The antibody covered a helical face of a Zn-dependent protease from Ahrensia, together with the loop and short strand that follow it. This surface offered histidine rings, acidic side chains, small nonpolar patches and exposed backbone.

Target sequence: MAIEDTTKDWADRFAPDITTLEGIAHLAYAALPQEFRTLTANVPIHISEFPSEDITDDLGLESPFDILGLFEGEGASGKWTPGKKSSGNKLTLFRRAILDYWCENDETLHDIITHIIINELGMHYGLSEIQIADIENALD

Starting Fv: VH: QVQLQQSGAELVKPGASVKISCKASGYTFTDYYINWVKQRPGKGLEWIGQILPGFDKVNYNGKFKGKATLTADKSSSTAYMQFSSLTSEDSAVYFCARTYEDDPRAMAYWGQGTTLTVSS VL: DIQMTQTTSSLSASLGDRVSISCRASQDIYNYLNWYQQKPDGTVKLLIHYASNLASGVPSRFSGSGFGTDYSLTITNLEQEDIATYFCQQTNSDSYTFGAGTKLEIK

All structures and binding outcomes here were predicted by a model, and none was measured in an experiment. Antibody residues carry H: for the heavy chain or L: for the light chain and are numbered sequentially along each; target residues have no prefix. Each candidate was made from the parent, the best design up to that point.

## Candidate 1

H:R105K/L:N53A left computed binding about the same, so the parent stayed. In CDR-H3, lysine kept arginine's hydrogen bond to the A41 backbone but no longer lay against N42 and P44. In CDR-L2, alanine gave up the hydrogen bond to H26. The lost contacts appeared dispensable in this setting.

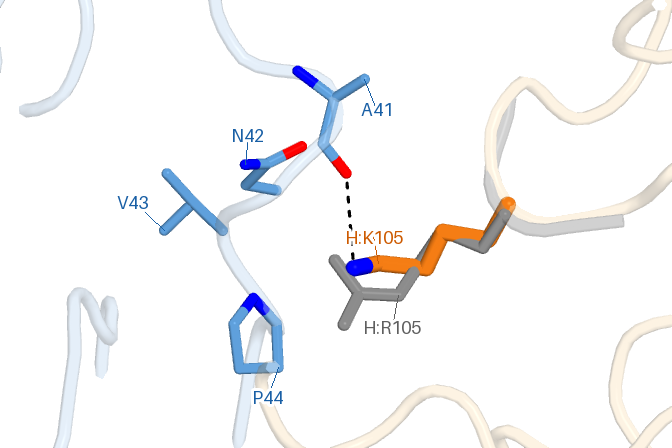
H:R105K beside A41, N42, V43 and P44, with the old side chain gray, the new one orange and target residues blue. In every panel, a dashed line is a polar contact in that particular model; some don't hold up in repeat predictions, and the text doesn't count them.

## Candidate 2

H:R105T/L:Y50F was predicted to bind far worse and was discarded. In the parent, H:R105 bonded to the A41 backbone, while L:Y50 in CDR-L2 bonded to the E22 backbone and rested on H26. The candidate could not be placed reliably. Threonine's short reach or phenylalanine's missing hydroxyl could have been responsible.

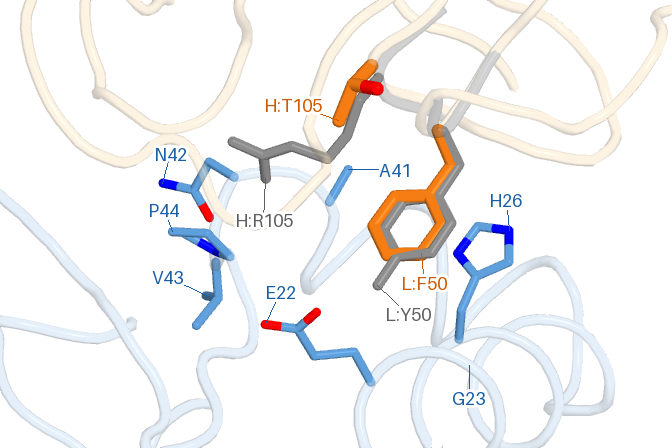
H:R105T/L:Y50F laid onto the parent's pose, near E22, G23, H26 and A41 through P44.

## Candidate 3

L:Y32W brought a large predicted loss and was dropped. This CDR-L1 tyrosine had nestled against P44 and I45 and hydrogen-bonded to the I45 backbone. No trustworthy pose emerged for tryptophan, whose larger ring and different hydrogen-bonding geometry may not have suited the strand.

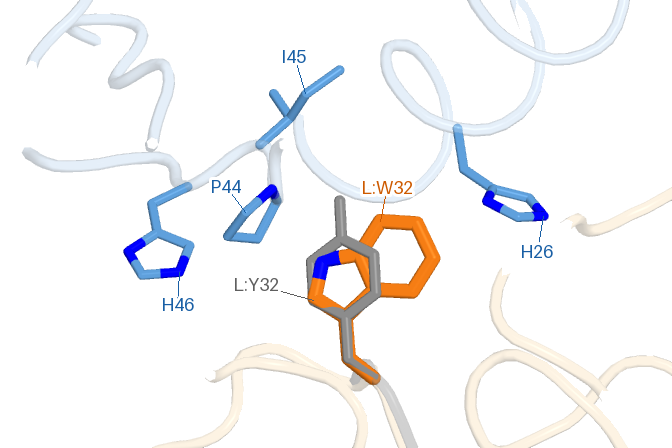
L:Y32W overlaid on the parent's pose, with H26, P44, I45 and H46.

## Candidate 4

H:L52I/L:N92D came out ahead in the prediction and became the parent. Isoleucine in CDR-H2 touched T38 as leucine had, and aspartate in CDR-L3 preserved the hydrogen bond to H46, while the backbone bond from H:D31 to Q34 disappeared. A carboxylate may be a better partner for histidine than an amide is, though this pairing could not separate the two substitutions.

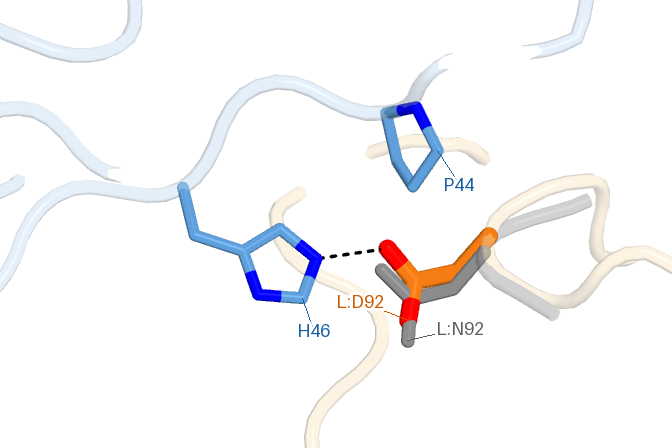
L:N92D beside P44 and H46.

## Candidate 5

With L:N31R, computed binding went up, and the substitution was carried forward. The CDR-L1 asparagine had hydrogen-bonded to E22; arginine instead reached the backbone of T19. Its length, and a positive charge near the acidic E22, plausibly suited this helix.

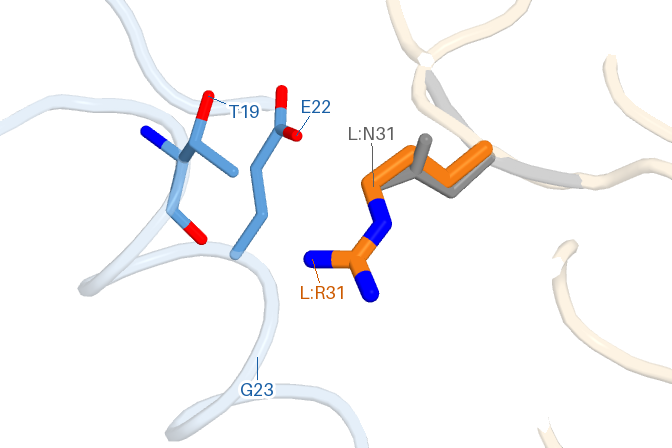
L:N31R near T19, E22 and G23.

## Candidate 6

H:D31I made little difference to the prediction and was not kept. This CDR-H1 position bonded to T38 through its own backbone both before and after, which probably explains why a charged side chain could be exchanged for a nonpolar one.

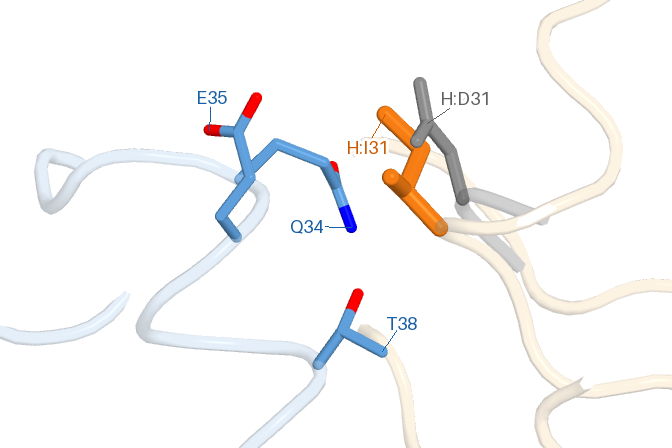
H:D31I with Q34, E35 and T38.

## Candidate 7

L:Y30D sent computed binding sharply down, leaving the parent in place. The CDR-L1 tyrosine had rested against H46, and the model found no dependable arrangement for the aspartate variant. Losing the ring and adding negative charge near E22 were both possible causes.

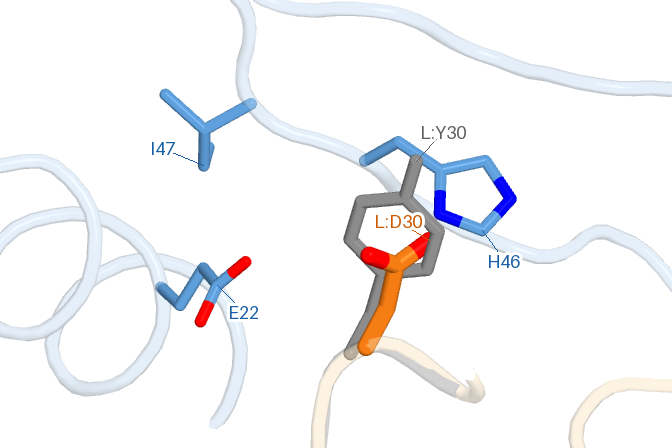
L:Y30D near E22, H46 and I47.

## Candidate 8

H:Y33I was predicted to bind better and became the new parent. Tyrosine in CDR-H1 had touched T38 and A41, whereas isoleucine touched only T38. H:I52 lost its contact with T38, and the H:D31 backbone regained its bond to Q34. The smaller side chain may have let the loop settle more comfortably, although the contacts alone did not clearly explain the gain.

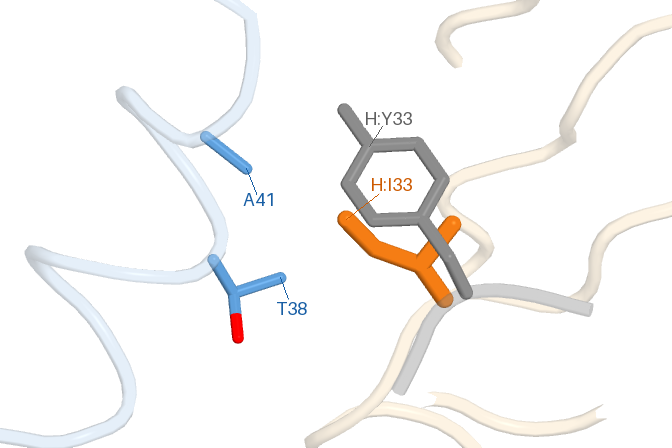
H:Y33I beside T38 and A41.

## Candidate 9

H:F55L/L:Y50S came out behind in the prediction and was set aside. Leucine in CDR-H2 retained contact with L39 but lost T38. Serine still touched H26 and added a hydrogen bond to it. Nearby, L:Y30 and L:R31 came against E22 and the L:Y30 backbone bonded to H26, but the bonds from L:R31 to T19 and L:N53 to H26 vanished. The new contacts apparently did not make up for what was lost.

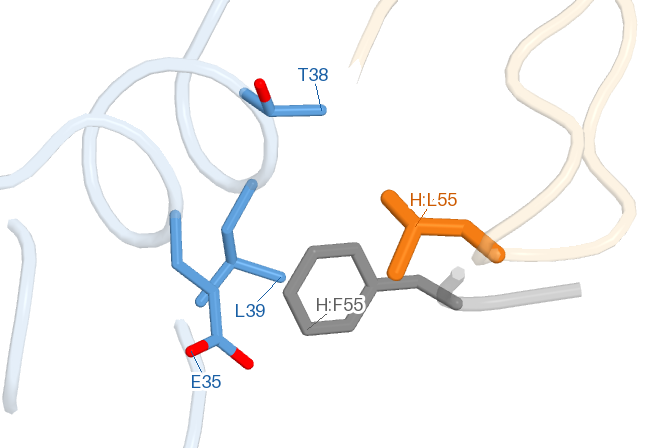
H:F55L with E35, T38 and L39.

## Candidate 10

For H:E101Y/H:R105W, the predicted loss was large, and the parent stood. The backbone at H:101 still bonded to R37. Tryptophan lay against H26, Y29 and V43, abandoning arginine's bond to A41 and contact with P44. H:P104 also lost R37, and L:N53 lost H26. A bulky ring disturbing CDR-H3 seemed the likelier cause, but neither substitution was tested alone.

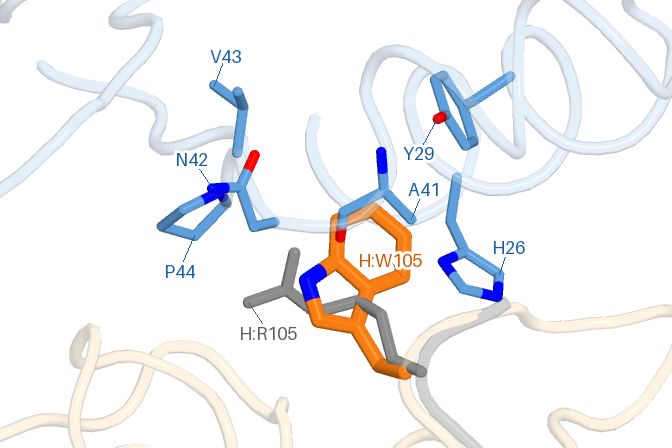
H:R105W among H26, Y29 and A41 through P44.

## Candidate 11

H:F55Y finished level with the parent in the prediction and was not adopted. Tyrosine stayed against L39 and gained a hydrogen bond to the E35 backbone, but lost contact with T38. These changes may have offset each other.

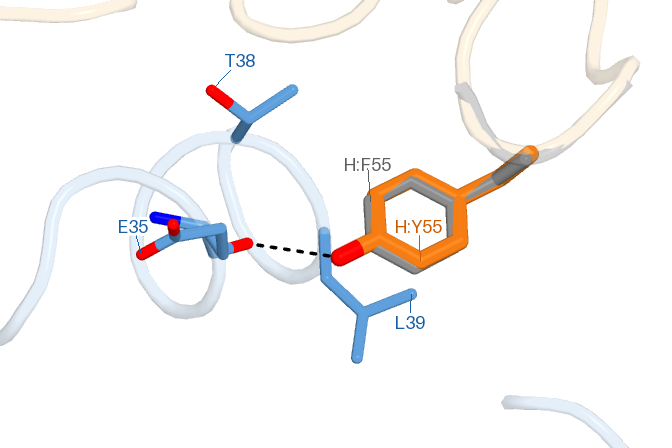
H:F55Y near E35, T38 and L39.

## Candidate 12

H:R105K on its own left computed binding essentially unchanged, and arginine was retained. Lysine again kept the bond to the A41 backbone while losing contact with P44. Alongside the threonine and tryptophan candidates, this suggested that a long, positively charged hydrogen-bond donor mattered more here than packing did.

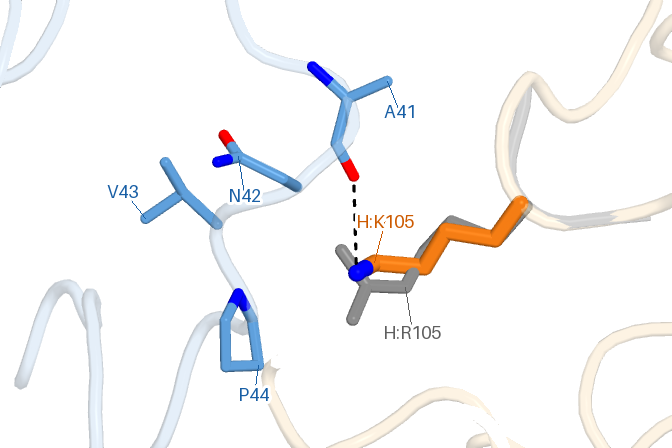
H:R105K alongside A41, N42, V43 and P44.

## Candidate 13

L:D92S was predicted to bind worse and was rejected. Serine still hydrogen-bonded to H46 and added a bond through its own backbone. L:Y30 gained contact with E22 and L:Y32 with I45, but H:P104 lost Y29, and L:D28 came close to the similarly charged E22. That repulsion, or the loss of negative charge beside H46, may have outweighed the additions.

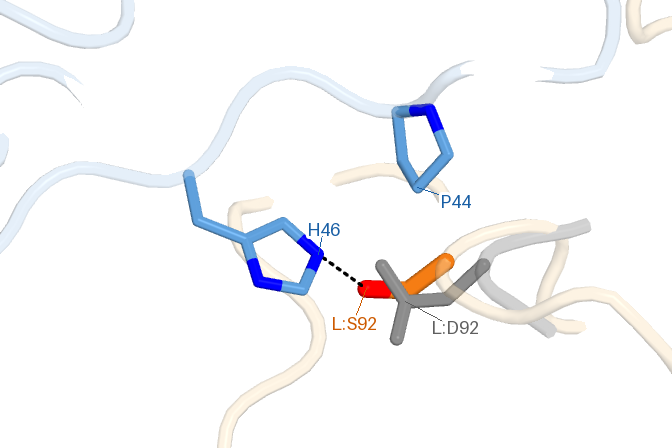
L:D92S with P44 and H46.

## Candidate 14

After H:N59H/H:E101Q, computed binding held steady, and neither substitution was kept. Histidine in CDR-H2 reached N42, where asparagine had made no consistent contact, without evident benefit. Glutamine preserved the bond from the H:101 backbone to R37, as expected for a main-chain interaction.

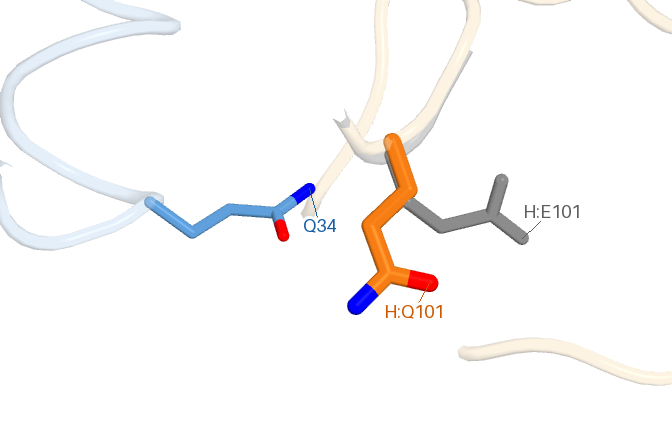
H:E101Q near Q34.

## Candidate 15

L:D92V fell far behind in the prediction and was discarded. Valine leaned on P44 and lost the hydrogen bond to H46. Elsewhere, H:R105 gained a bond to the V43 backbone and H:D31 lost its bond to Q34. Taken together, the residues tried at L:92 suggested that H46 favored a polar partner, preferably an acidic one.

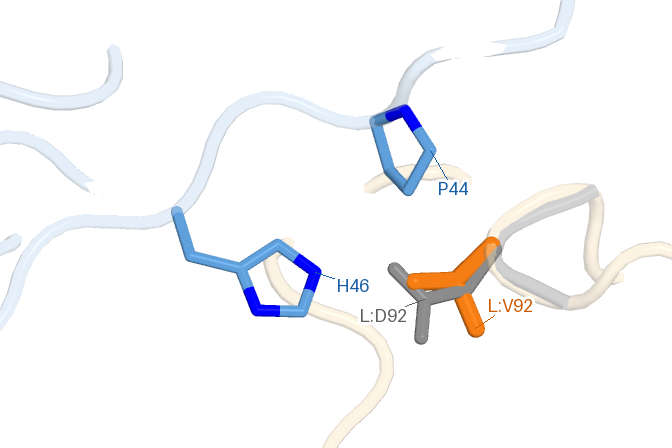
L:D92V next to P44 and H46.

## Candidate 16

Computed binding went down with H:F55L/L:R31F, so the parent remained. Leucine again kept L39 and lost T38. In this parent, L:R31 formed a salt bridge with E22 as well as its bond to the T19 backbone; phenylalanine merely rested against those residues. Losing these polar interactions was a plausible cost, but H:F55L, also present in candidate 9, could have contributed.

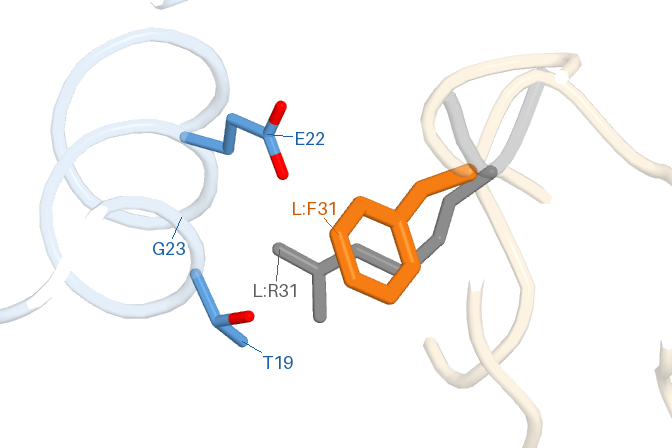
L:R31F beside T19, E22 and G23.

## Candidate 17

H:D31F produced neither a clear predicted gain nor a loss and was not carried forward. Its backbone kept the bond to T38 and lost the one to Q34, while the ring touched E35 and H:Y32 bonded to Q34. As with isoleucine, the side chain here seemed to matter little.

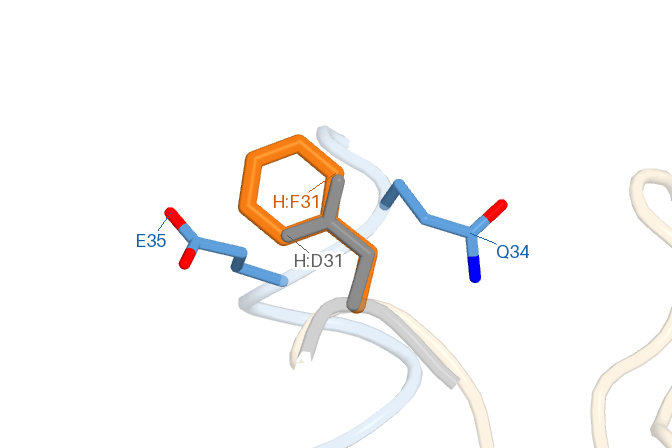
H:D31F near Q34 and E35.

## The final design

The best design was candidate 8, which carried H:Y33I/H:L52I/L:N31R/L:N92D. It was predicted to bind far better than the starting Fv, and its interface was modelled with confidence.

Final Fv: VH: QVQLQQSGAELVKPGASVKISCKASGYTFTDYIINWVKQRPGKGLEWIGQIIPGFDKVNYNGKFKGKATLTADKSSSTAYMQFSSLTSEDSAVYFCARTYEDDPRAMAYWGQGTTLTVSS VL: DIQMTQTTSSLSASLGDRVSISCRASQDIYRYLNWYQQKPDGTVKLLIHYASNLASGVPSRFSGSGFGTDYSLTITNLEQEDIATYFCQQTDSDSYTFGAGTKLEIK

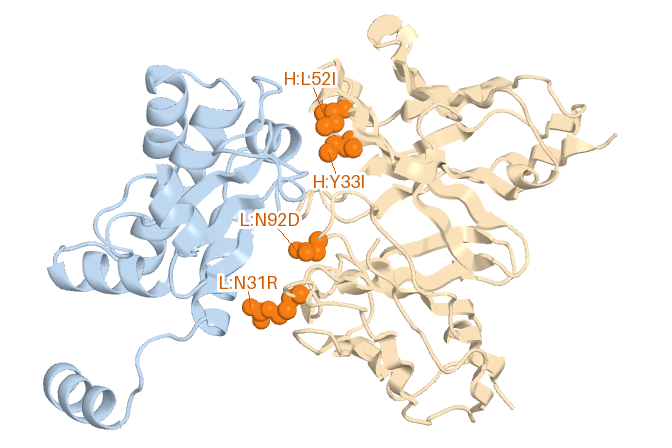
The whole final complex, with the target pale blue, the antibody pale orange and the side chains that differ from the start as orange spheres.

## What the predictions favored

On the light chain, the predictions favored an acidic hydrogen-bond partner for H46 at L:92 and a long, positive side chain reaching T19 and E22 at L:31. They also favored keeping tyrosine at L:30 against H46 and at L:32 against P44 and the I45 backbone. Tyrosine at L:50, against H26, looked worth keeping too, though it was only changed alongside other substitutions.

On the heavy chain, they favored a compact nonpolar residue against T38 at H:33, arginine or lysine bonding to the A41 backbone at H:105, and probably an aromatic ring against L39 at H:55. H:31 and H:101 made their hydrogen bonds through the backbone, leaving some freedom in their side chains.

The predictions argued against aspartate at L:30, tryptophan at L:32, and serine or especially valine at L:92. With less certainty, they also disfavored phenylalanine at L:31 and short or bulky aromatic residues at H:105. Extra contacts alone were a poor guide to computed binding, particularly when they displaced a well-placed polar interaction.